Engineer: The target is the ferrous iron transporter FeoA-like domain-containing protein from Spiroplasma, possibly just one domain: MLGKEYCGKKVTVVRINPLIENEFLHKIHQIGIYPQQEIEVIKYQNKILHIKVNNIEYAINIDQAKYIEVRYVVS

The starting minibinder is: QSSKVRLFFFYDESKKKPRFYMAEYDKKKKTYEIEYKDKKGKYRIKRGRAKQKEFAKVSKKIAKENGFDWDDSLDEFIKN

Backbone model:
Amino acid sequence: MLGKEYCGKKVTVVRINPLIENEFLHKIHQIGIYPQQEIEVIKYQNKILHIKVNNIEYAINIDQAKYIEVRYVVS
Amino acid sequence: QSSKVRLFFFYDESKKKPRFYMAEYDKKKKTYEIEYKDKKGKYRIKRGRAKQKEFAKVSKKIAKENGFDWDDSLDEFIKN
């Protein structure tokens, strides 16, 4: 799951947990988070995860990030 | 290279009614939009024209007034 263990790394979205709340799902889709999307994880501080998606930086709550299933980028 | 700064918060449903907060600033147009559900669950949008520093103050004020957690790291984030 997307979280603090990935700080300083790039990940790829595997799937979105189907238990995710619909309003949040709509918002993360708007910023380009869906299966196969690459996410750069910048830092984590006090329940806020800083990420970069398509060269745009976002701040999201760690509690909501857990609905985004990811894996390390292999290159 | 991005012309926008975005914040996105979502309150955990397990504790209360689902609530969200999203703020966006357009550096080029110097406009902002803050979209959120307030403490009563009512949908709100605040729009305006401001320098980025003033957008930072407005977004922080709205988040704190409506019970969204605001971390000091967001102060640095929103300046960029």
């Amino acid at each position: 799951m997307l979280g603090k263990e990935y700080c300083g790394k790039k990940v790829t979205v595997v799937r979105i947990n189907p238990l995710i709340e619909n309003e949040f799902l709509h918002k993360i889709h708007q910023i380009g988070i869906y299966p196969q999307q690459e996410i750069e994880v910048i830092k984590y501080q006090n329940k806020i995860l800083h990420i970069k998606v398509n060269n745009i930086e976002y701040a999201i709550n760690i509690d909501q990030a857990k609905y985004i299933e990811v894996r390390y980028v292999v290159s | 290279q991005s012309s926008k700064v975005r914040l996105f918060f979502f309150y955990d449903e397990s504790k209360k009614k689902p609530r969200f907060y999203m703020a966006e600033y357009d550096k080029k147009k110097k406009t902002y939009e803050i979209e959120y559900k307030d403490k009563k669950g009512k949908y709100r949008i605040k729009r305006g024209r401001a320098k980025q520093k003033e957008f930072a103050k407005v977004s922080k004020k709205i988040a704190k007034e409506n019970g969204f957690d605001w971390d000091d790291s967001l102060d640095e984030f929103i300046k960029n």

Analyst: Every structure and outcome here is inferred from computer predictions, not measured.

Engineer: The first variant changes the binder's phenylalanine 10 to alanine and glutamate 35 to methionine. Phe10 packs against target Glu21, Glu23, Phe24 and Gln64; Glu35 forms a salt bridge with target Lys27. Does the binder attach better?

Analyst: No, it is predicted to attach less well, with no reliable placement. Losing the ring, the charge or both could be responsible. The start remains the working design.

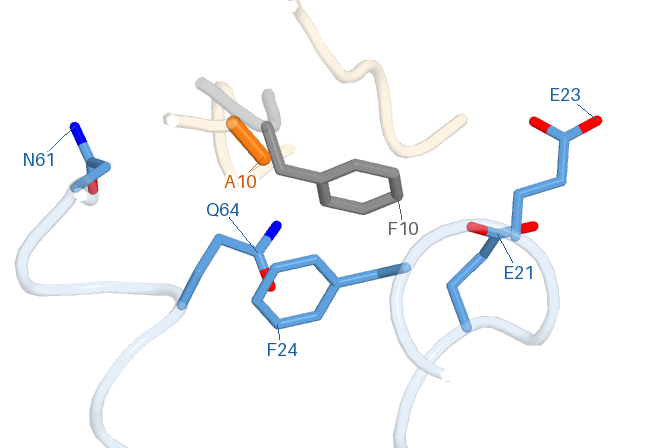
Phenylalanine 10 to alanine near target Glu21, Phe24 and Gln64, with the old side chain gray, the new orange and target residues blue. Throughout, dashed lines are the polar contacts of just the one model drawn; the text goes by what most predictions agree on, which may be fewer bonds.

Engineer: Next come leucine 7 to isoleucine, phenylalanine 8 to leucine and phenylalanine 10 to tyrosine, all in the first strand. Leu7 grazes target Ala59; Phe8 rests on target Phe24, Lys27 and Ile60. How does this rank?

Analyst: Above the start in predicted binding, so it becomes the working design. Leu8 keeps those contacts, Tyr10's backbone hydrogen-bonds to target Gln64, and binder Arg6 gains a backbone bond with target Ala59. The strands may pair better, though no single substitution can be credited.

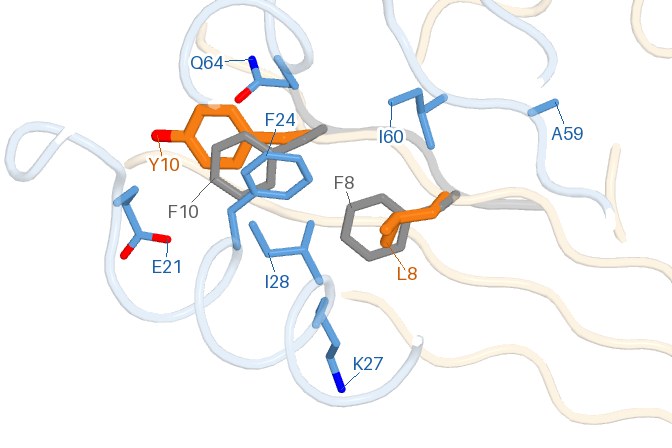
Phenylalanine 8 to leucine and phenylalanine 10 to tyrosine near target Phe24, Ile60 and Gln64.

Engineer: Consider isoleucine 7 to alanine, leucine 8 to lysine, phenylalanine 9 to tryptophan and glutamate 35 to tyrosine. Phe9 lies against target Asn61, and Leu8 and Glu35 both meet target Lys27. Does binding rise?

Analyst: No, predicted binding falls sharply, and the arrangement is uncertain. Lys8 would bring positive charge beside target Lys27 just as the neighboring acid disappears.

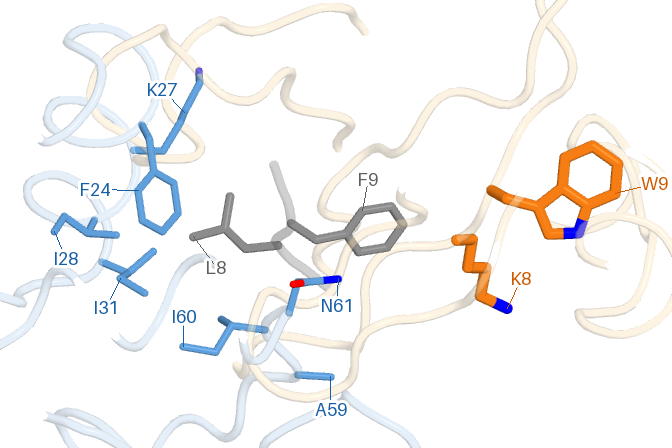
Leucine 8 to lysine and phenylalanine 9 to tryptophan, overlaid on the earlier pose near target Lys27, Ile60 and Asn61.

Engineer: With phenylalanine 9 to tyrosine and glutamate 35 to aspartate, at those same target Asn61 and Lys27 contacts, is binding stronger or weaker?

Analyst: Weaker, the prediction says, without a trustworthy pose. Aspartate keeps the charge but may not reach the lysine, or the added hydroxyl may fit poorly.

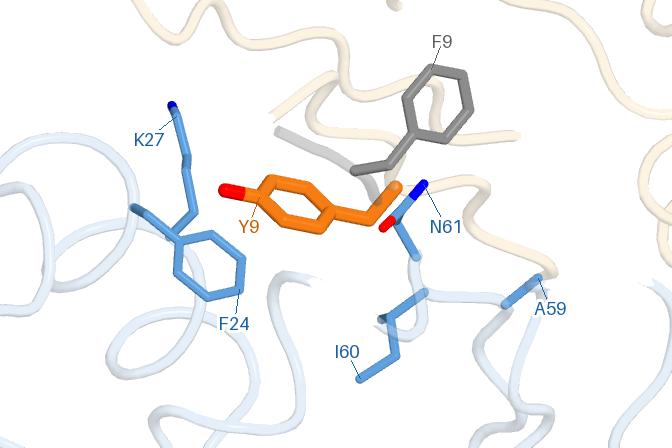
Phenylalanine 9 to tyrosine, overlaid on the earlier pose near target Ile60 and Asn61.

Engineer: Take serine 2 to asparagine, phenylalanine 9 to leucine, methionine 22 to valine and serine 73 to histidine. Ser2 and Met22 hardly reach the target; Ser73, in the second helix, hydrogen-bonds to target Gln45's backbone. Does this attach better?

Analyst: No, it is expected to attach less well, and its position is unresolved. Histidine might crowd Gln45, but any of the four could be responsible.

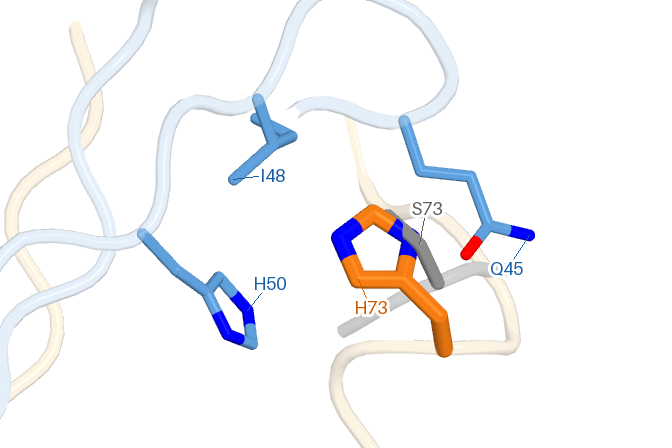
Serine 73 to histidine near target Gln45, Ile48 and His50.

Engineer: Where would you rank isoleucine 7 to leucine, leucine 8 to glutamate, tyrosine 10 to histidine and aspartate 71 to arginine? Leu8 and Tyr10 both cover target Phe24, while Asp71, in a loop, touches target Asn46.

Analyst: Far below the working design in predicted binding, with no dependable complex. A charge and a smaller polar ring probably suit that hydrophobic patch poorly.

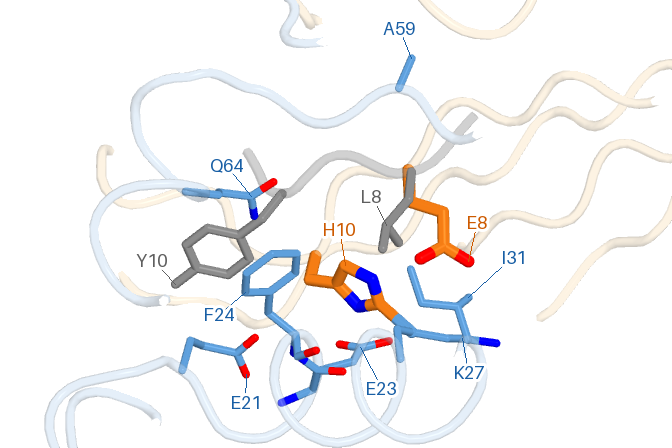
Tyrosine 10 to histidine and leucine 8 to glutamate near target Glu21, Phe24 and Lys27.

Engineer: Now take valine 5 to phenylalanine and phenylalanine 9 to leucine. Val5 has no lasting target contact, and Phe9 sits against target Asn61. Does binding rise?

Analyst: Yes, predicted binding rises greatly, making this the working design. Phe5 packs on target Glu57, and Leu9 still meets Asn61. Binder Arg6 adds a backbone bond with Glu57, and binder Lys37 reaches target Glu23. Longer strand pairing may explain the gain. Leu9 also appeared in a losing variant, so its own contribution is unclear.

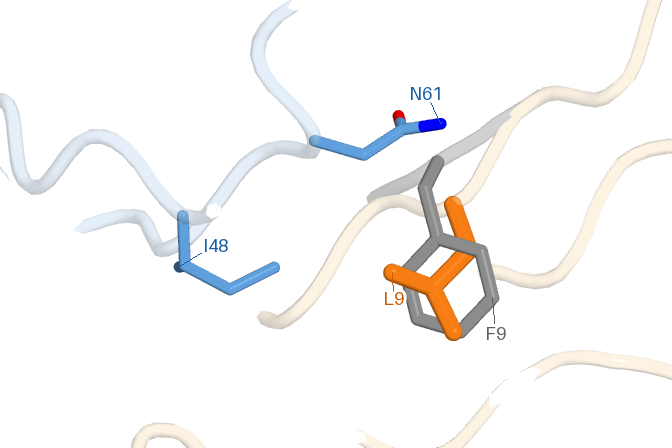
Phenylalanine 9 to leucine near target Ile48 and Asn61.

Engineer: Is binding stronger or weaker with isoleucine 7 to histidine, leucine 9 to isoleucine, aspartate 12 to tyrosine and glutamate 35 to glutamine? Ile7 skims target Ala59, Leu9 meets target Asn61, Asp12 has no regular partner, and Glu35 pairs with target Lys27.

Analyst: Much weaker in the prediction, which finds no convincing pose. Glutamine cannot form the salt bridge, and histidine may unsettle the strand.

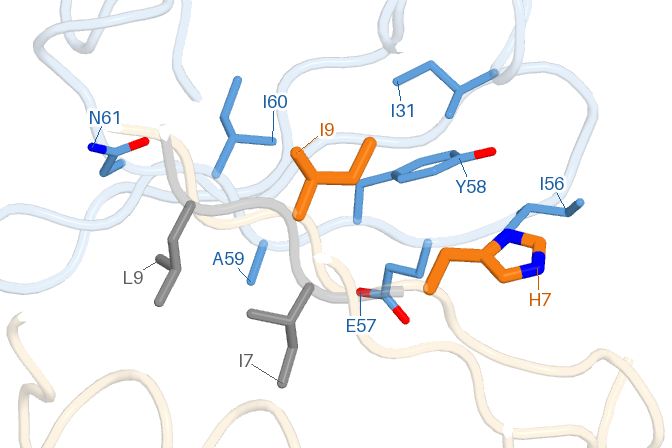
Leucine 9 to isoleucine and isoleucine 7 to histidine, overlaid on the earlier pose near target Ala59 and Asn61.

Engineer: Next are arginine 6 to lysine, leucine 9 to phenylalanine and phenylalanine 77 to isoleucine. Arg6 packs on and hydrogen-bonds to target Tyr58; Phe77 covers target His50, Glu57, Tyr58 and Ala59. Does this attach better?

Analyst: No, modelled attachment is far poorer. Lys6 touches target Ile31 and Tyr58 but loses the hydrogen bonds, including the backbone pairing. Ile77 keeps only His50 and Glu57, and Phe5 leaves Glu57. Phe9 adds target Ile48, but the grip around Tyr58 seems to matter more.

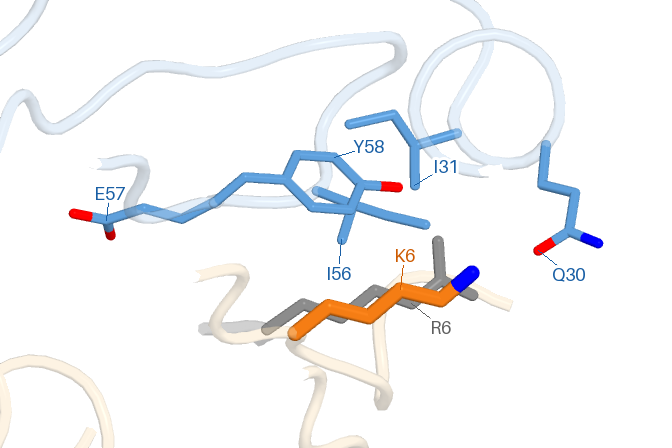
Arginine 6 to lysine near target Ile31, Glu57 and Tyr58.

Engineer: How would you rank tyrosine 10 to phenylalanine, aspartate 71 to lysine and serine 73 to alanine? In the working design they hydrogen-bond to target Glu21, Asn46 and Gln45, respectively.

Analyst: Far below it in computed binding. All three bonds vanish. Phe10 still packs on target Phe24 and Ala73 meets target Ile48, but Lys71 finds no stable partner and Arg6 loses its backbone pairing. Those polar contacts may together hold the binder in register.

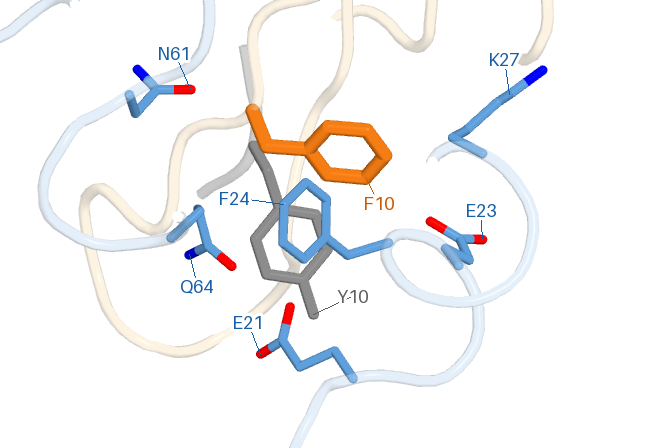
Tyrosine 10 to phenylalanine near target Glu21, Phe24 and Gln64.

Engineer: Does binding rise with glutamine 1 to methionine, tyrosine 10 to phenylalanine and tyrosine 11 to phenylalanine? Tyr10 bonds to target Glu21, while Gln1 and Tyr11 only brush the target.

Analyst: No, predicted binding falls steeply, leaving the placement uncertain. Tyr10's hydroxyl is the likeliest loss, though it is not changed alone.

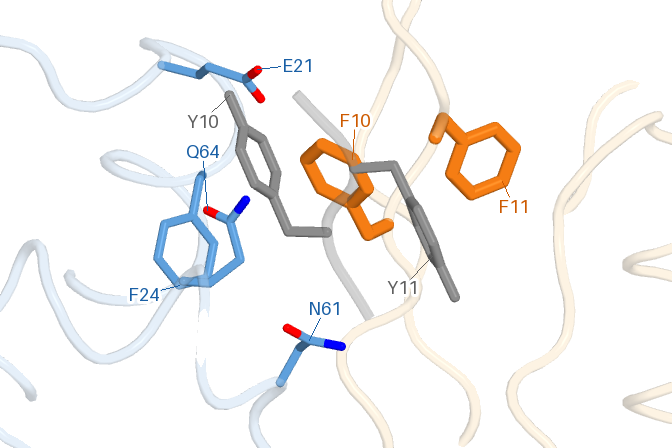
Tyrosine 10 to phenylalanine and tyrosine 11 to phenylalanine near target Glu21 and Gln64.

Engineer: Consider serine 2 to threonine, leucine 8 to methionine, tyrosine 11 to leucine and serine 73 to leucine. Ser2 now touches target Asn55 and Ile56, Leu8 target Phe24 and Ile60, and Ser73 target Gln45. Stronger or weaker?

Analyst: Predicted to be much weaker. Thr2 and Leu73 touch more of the target, but Met8 trades Phe24 for target Ile31, Leu9 leaves target Asn61, and binder Leu74 leaves target Ile48. The altered side chains may displace well-fitted neighbors.

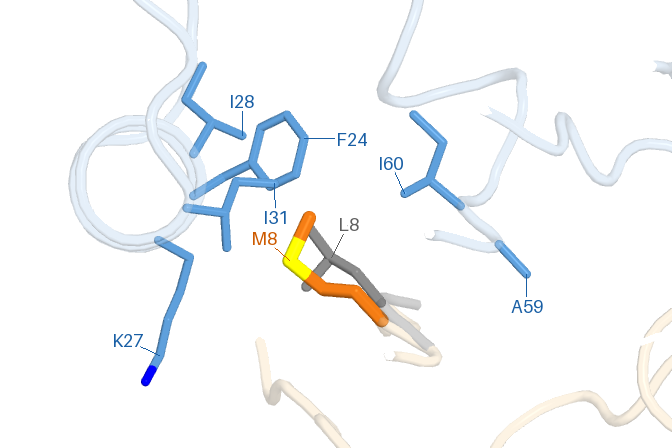
Leucine 8 to methionine near target Phe24, Ile31 and Ile60.

Engineer: What about aspartate 12 to proline, arginine 49 to lysine, serine 73 to alanine and glutamate 76 to aspartate? Asp12 and Arg49 lack consistent contacts, Ser73 bonds to target Gln45, and Glu76 grazes it. Does this attach better?

Analyst: Yes, it is predicted to attach better and becomes the working design. Pro12 packs on target Gln64, Ala73 on Gln45 and target Ile48, and Tyr10 gains target Glu23. Lys49 stays uninvolved. Asp76 hydrogen-bonds to Gln45, perhaps replacing the serine's bond, which the earlier Ala73 variant simply lost.

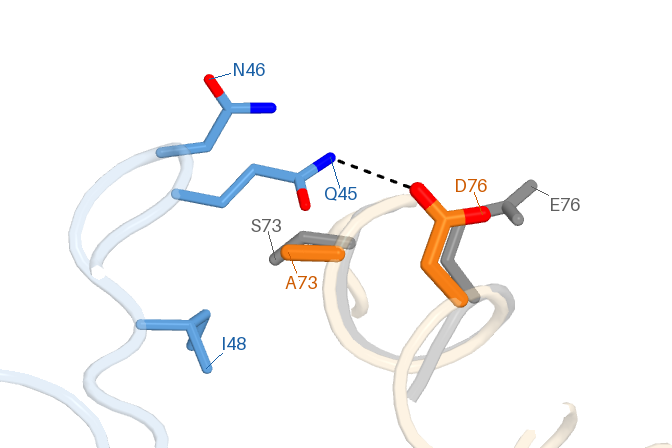
Serine 73 to alanine and glutamate 76 to aspartate near target Gln45 and Ile48.

Engineer: Rank phenylalanine 5 to lysine, tyrosine 10 to phenylalanine, serine 14 to lysine and aspartate 71 to glutamate. Phe5 lies on target Glu57, Tyr10 and Asp71 bond to target Glu21 and Asn46, and Ser14 has no settled contact.

Analyst: Far below the working design in predicted binding. Lys5 forms a salt bridge with Glu57, but Phe10 loses Glu21, Glu71 moves to target Ile48, and Leu8 loses a backbone bond with target Asn61. The new charge pair apparently cannot compensate.

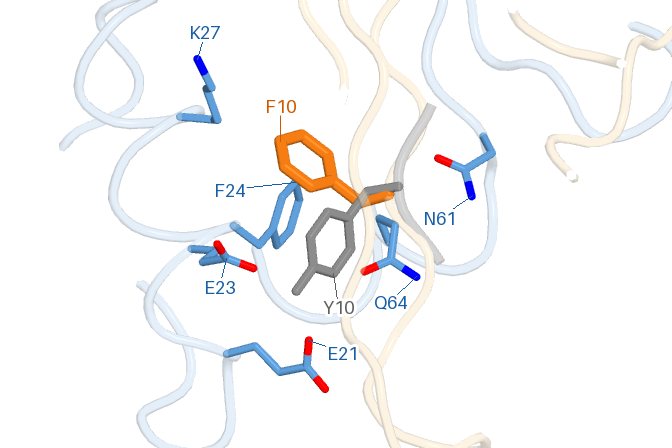
Tyrosine 10 to phenylalanine near target Glu21, Glu23 and Phe24.

Engineer: Does binding rise with tyrosine 10 to asparagine, phenylalanine 20 to threonine and glutamate 35 to glutamine? Tyr10 spans target Glu21, Glu23, Phe24 and Gln64, while Phe20, in the second strand, covers target Glu23 and Lys27 near Glu35's salt bridge.

Analyst: No, modelled binding falls heavily. Asn10 retains only Gln64, Thr20 keeps its partners with a smaller side chain, and Gln35 offers Lys27 only a hydrogen bond. Leu8 and Leu9 lose their hold on target Asn61. Small polar groups probably cover this helix inadequately.

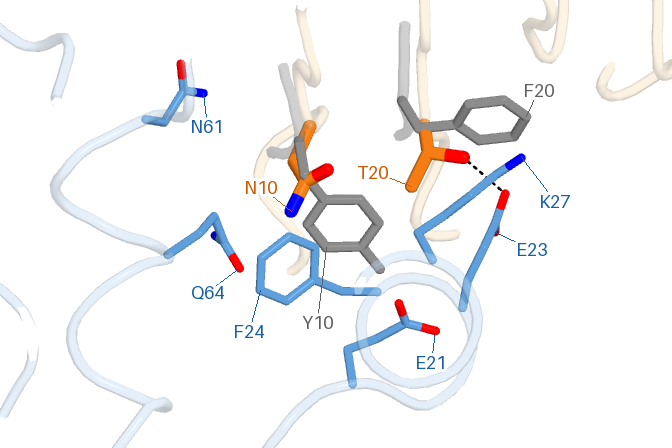
Tyrosine 10 to asparagine and phenylalanine 20 to threonine near target Glu23, Phe24 and Lys27.

Engineer: Take glutamine 1 to glutamate, leucine 8 to phenylalanine, phenylalanine 20 to tyrosine and methionine 22 to proline. Leu8 and Phe20 both pack on target Lys27; Gln1 and Met22 make only glancing contact. Stronger or weaker?

Analyst: Much weaker by prediction, with no credible pose. Proline lacks a backbone amide hydrogen and may break the second strand. Phe8 was accommodated in the start, making it a less obvious cause.

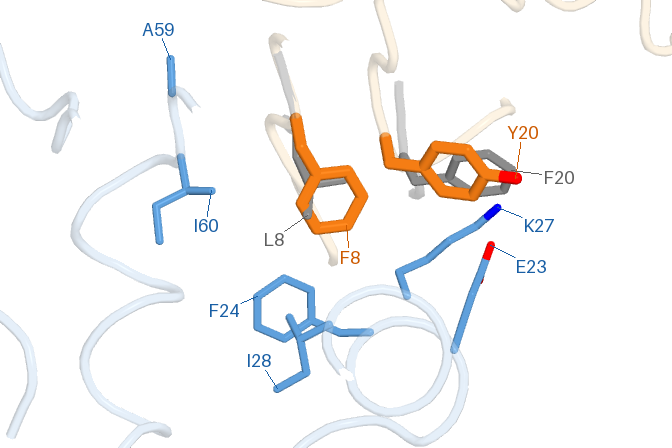
Leucine 8 to phenylalanine and phenylalanine 20 to tyrosine near target Glu23, Lys27 and Ile60.

Engineer: Which design is best overall, and what does this target want?

Analyst: The one carrying Phe5, Ile7, Leu8, Leu9, Tyr10, Pro12, Lys49, Ala73 and Asp76. It is predicted to bind far better than the start, with a confidently modelled interface: QSSKFRILLYYPESKKKPRFYMAEYDKKKKTYEIEYKDKKGKYRIKRGKAKQKEFAKVSKKIAKENGFDWDDALDDFIKN

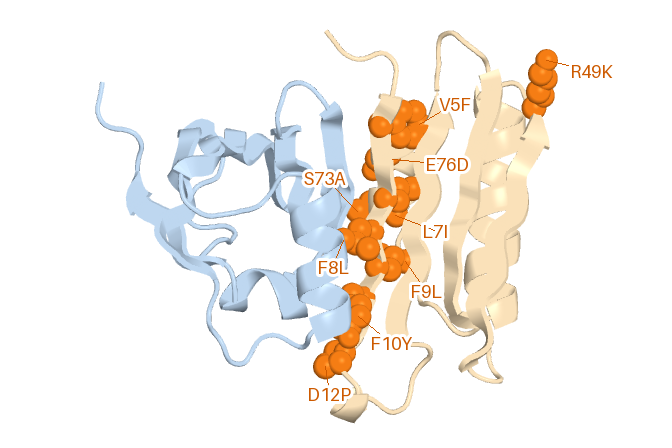
The final complex, with the target pale blue, the binder pale orange and changed side chains as orange spheres.

Analyst: The predictions favor a binder strand whose Arg6 and Leu8 pair backbones with target Glu57, Ala59 and Asn61. Along it, they favor a ring at 5, arginine at 6 against target Tyr58, leucines at 8 and 9, and tyrosine at 10 to cover target Phe24 and bond to target Glu21. Binder Phe20 and Glu35 give target Lys27 packing and an opposite charge. Across the interface, binder Phe77 covers the target's strands, small Ala73 fits beside target Ile48, and Asp71 and Asp76 bond to target Asn46 and Gln45.

Because substitutions came in groups, individual preferences remain inferences. The predictions argue against charge at 8, bulk at 73, proline in the second strand, and replacing Arg6, Tyr10, Glu35, Asp71 or Phe77.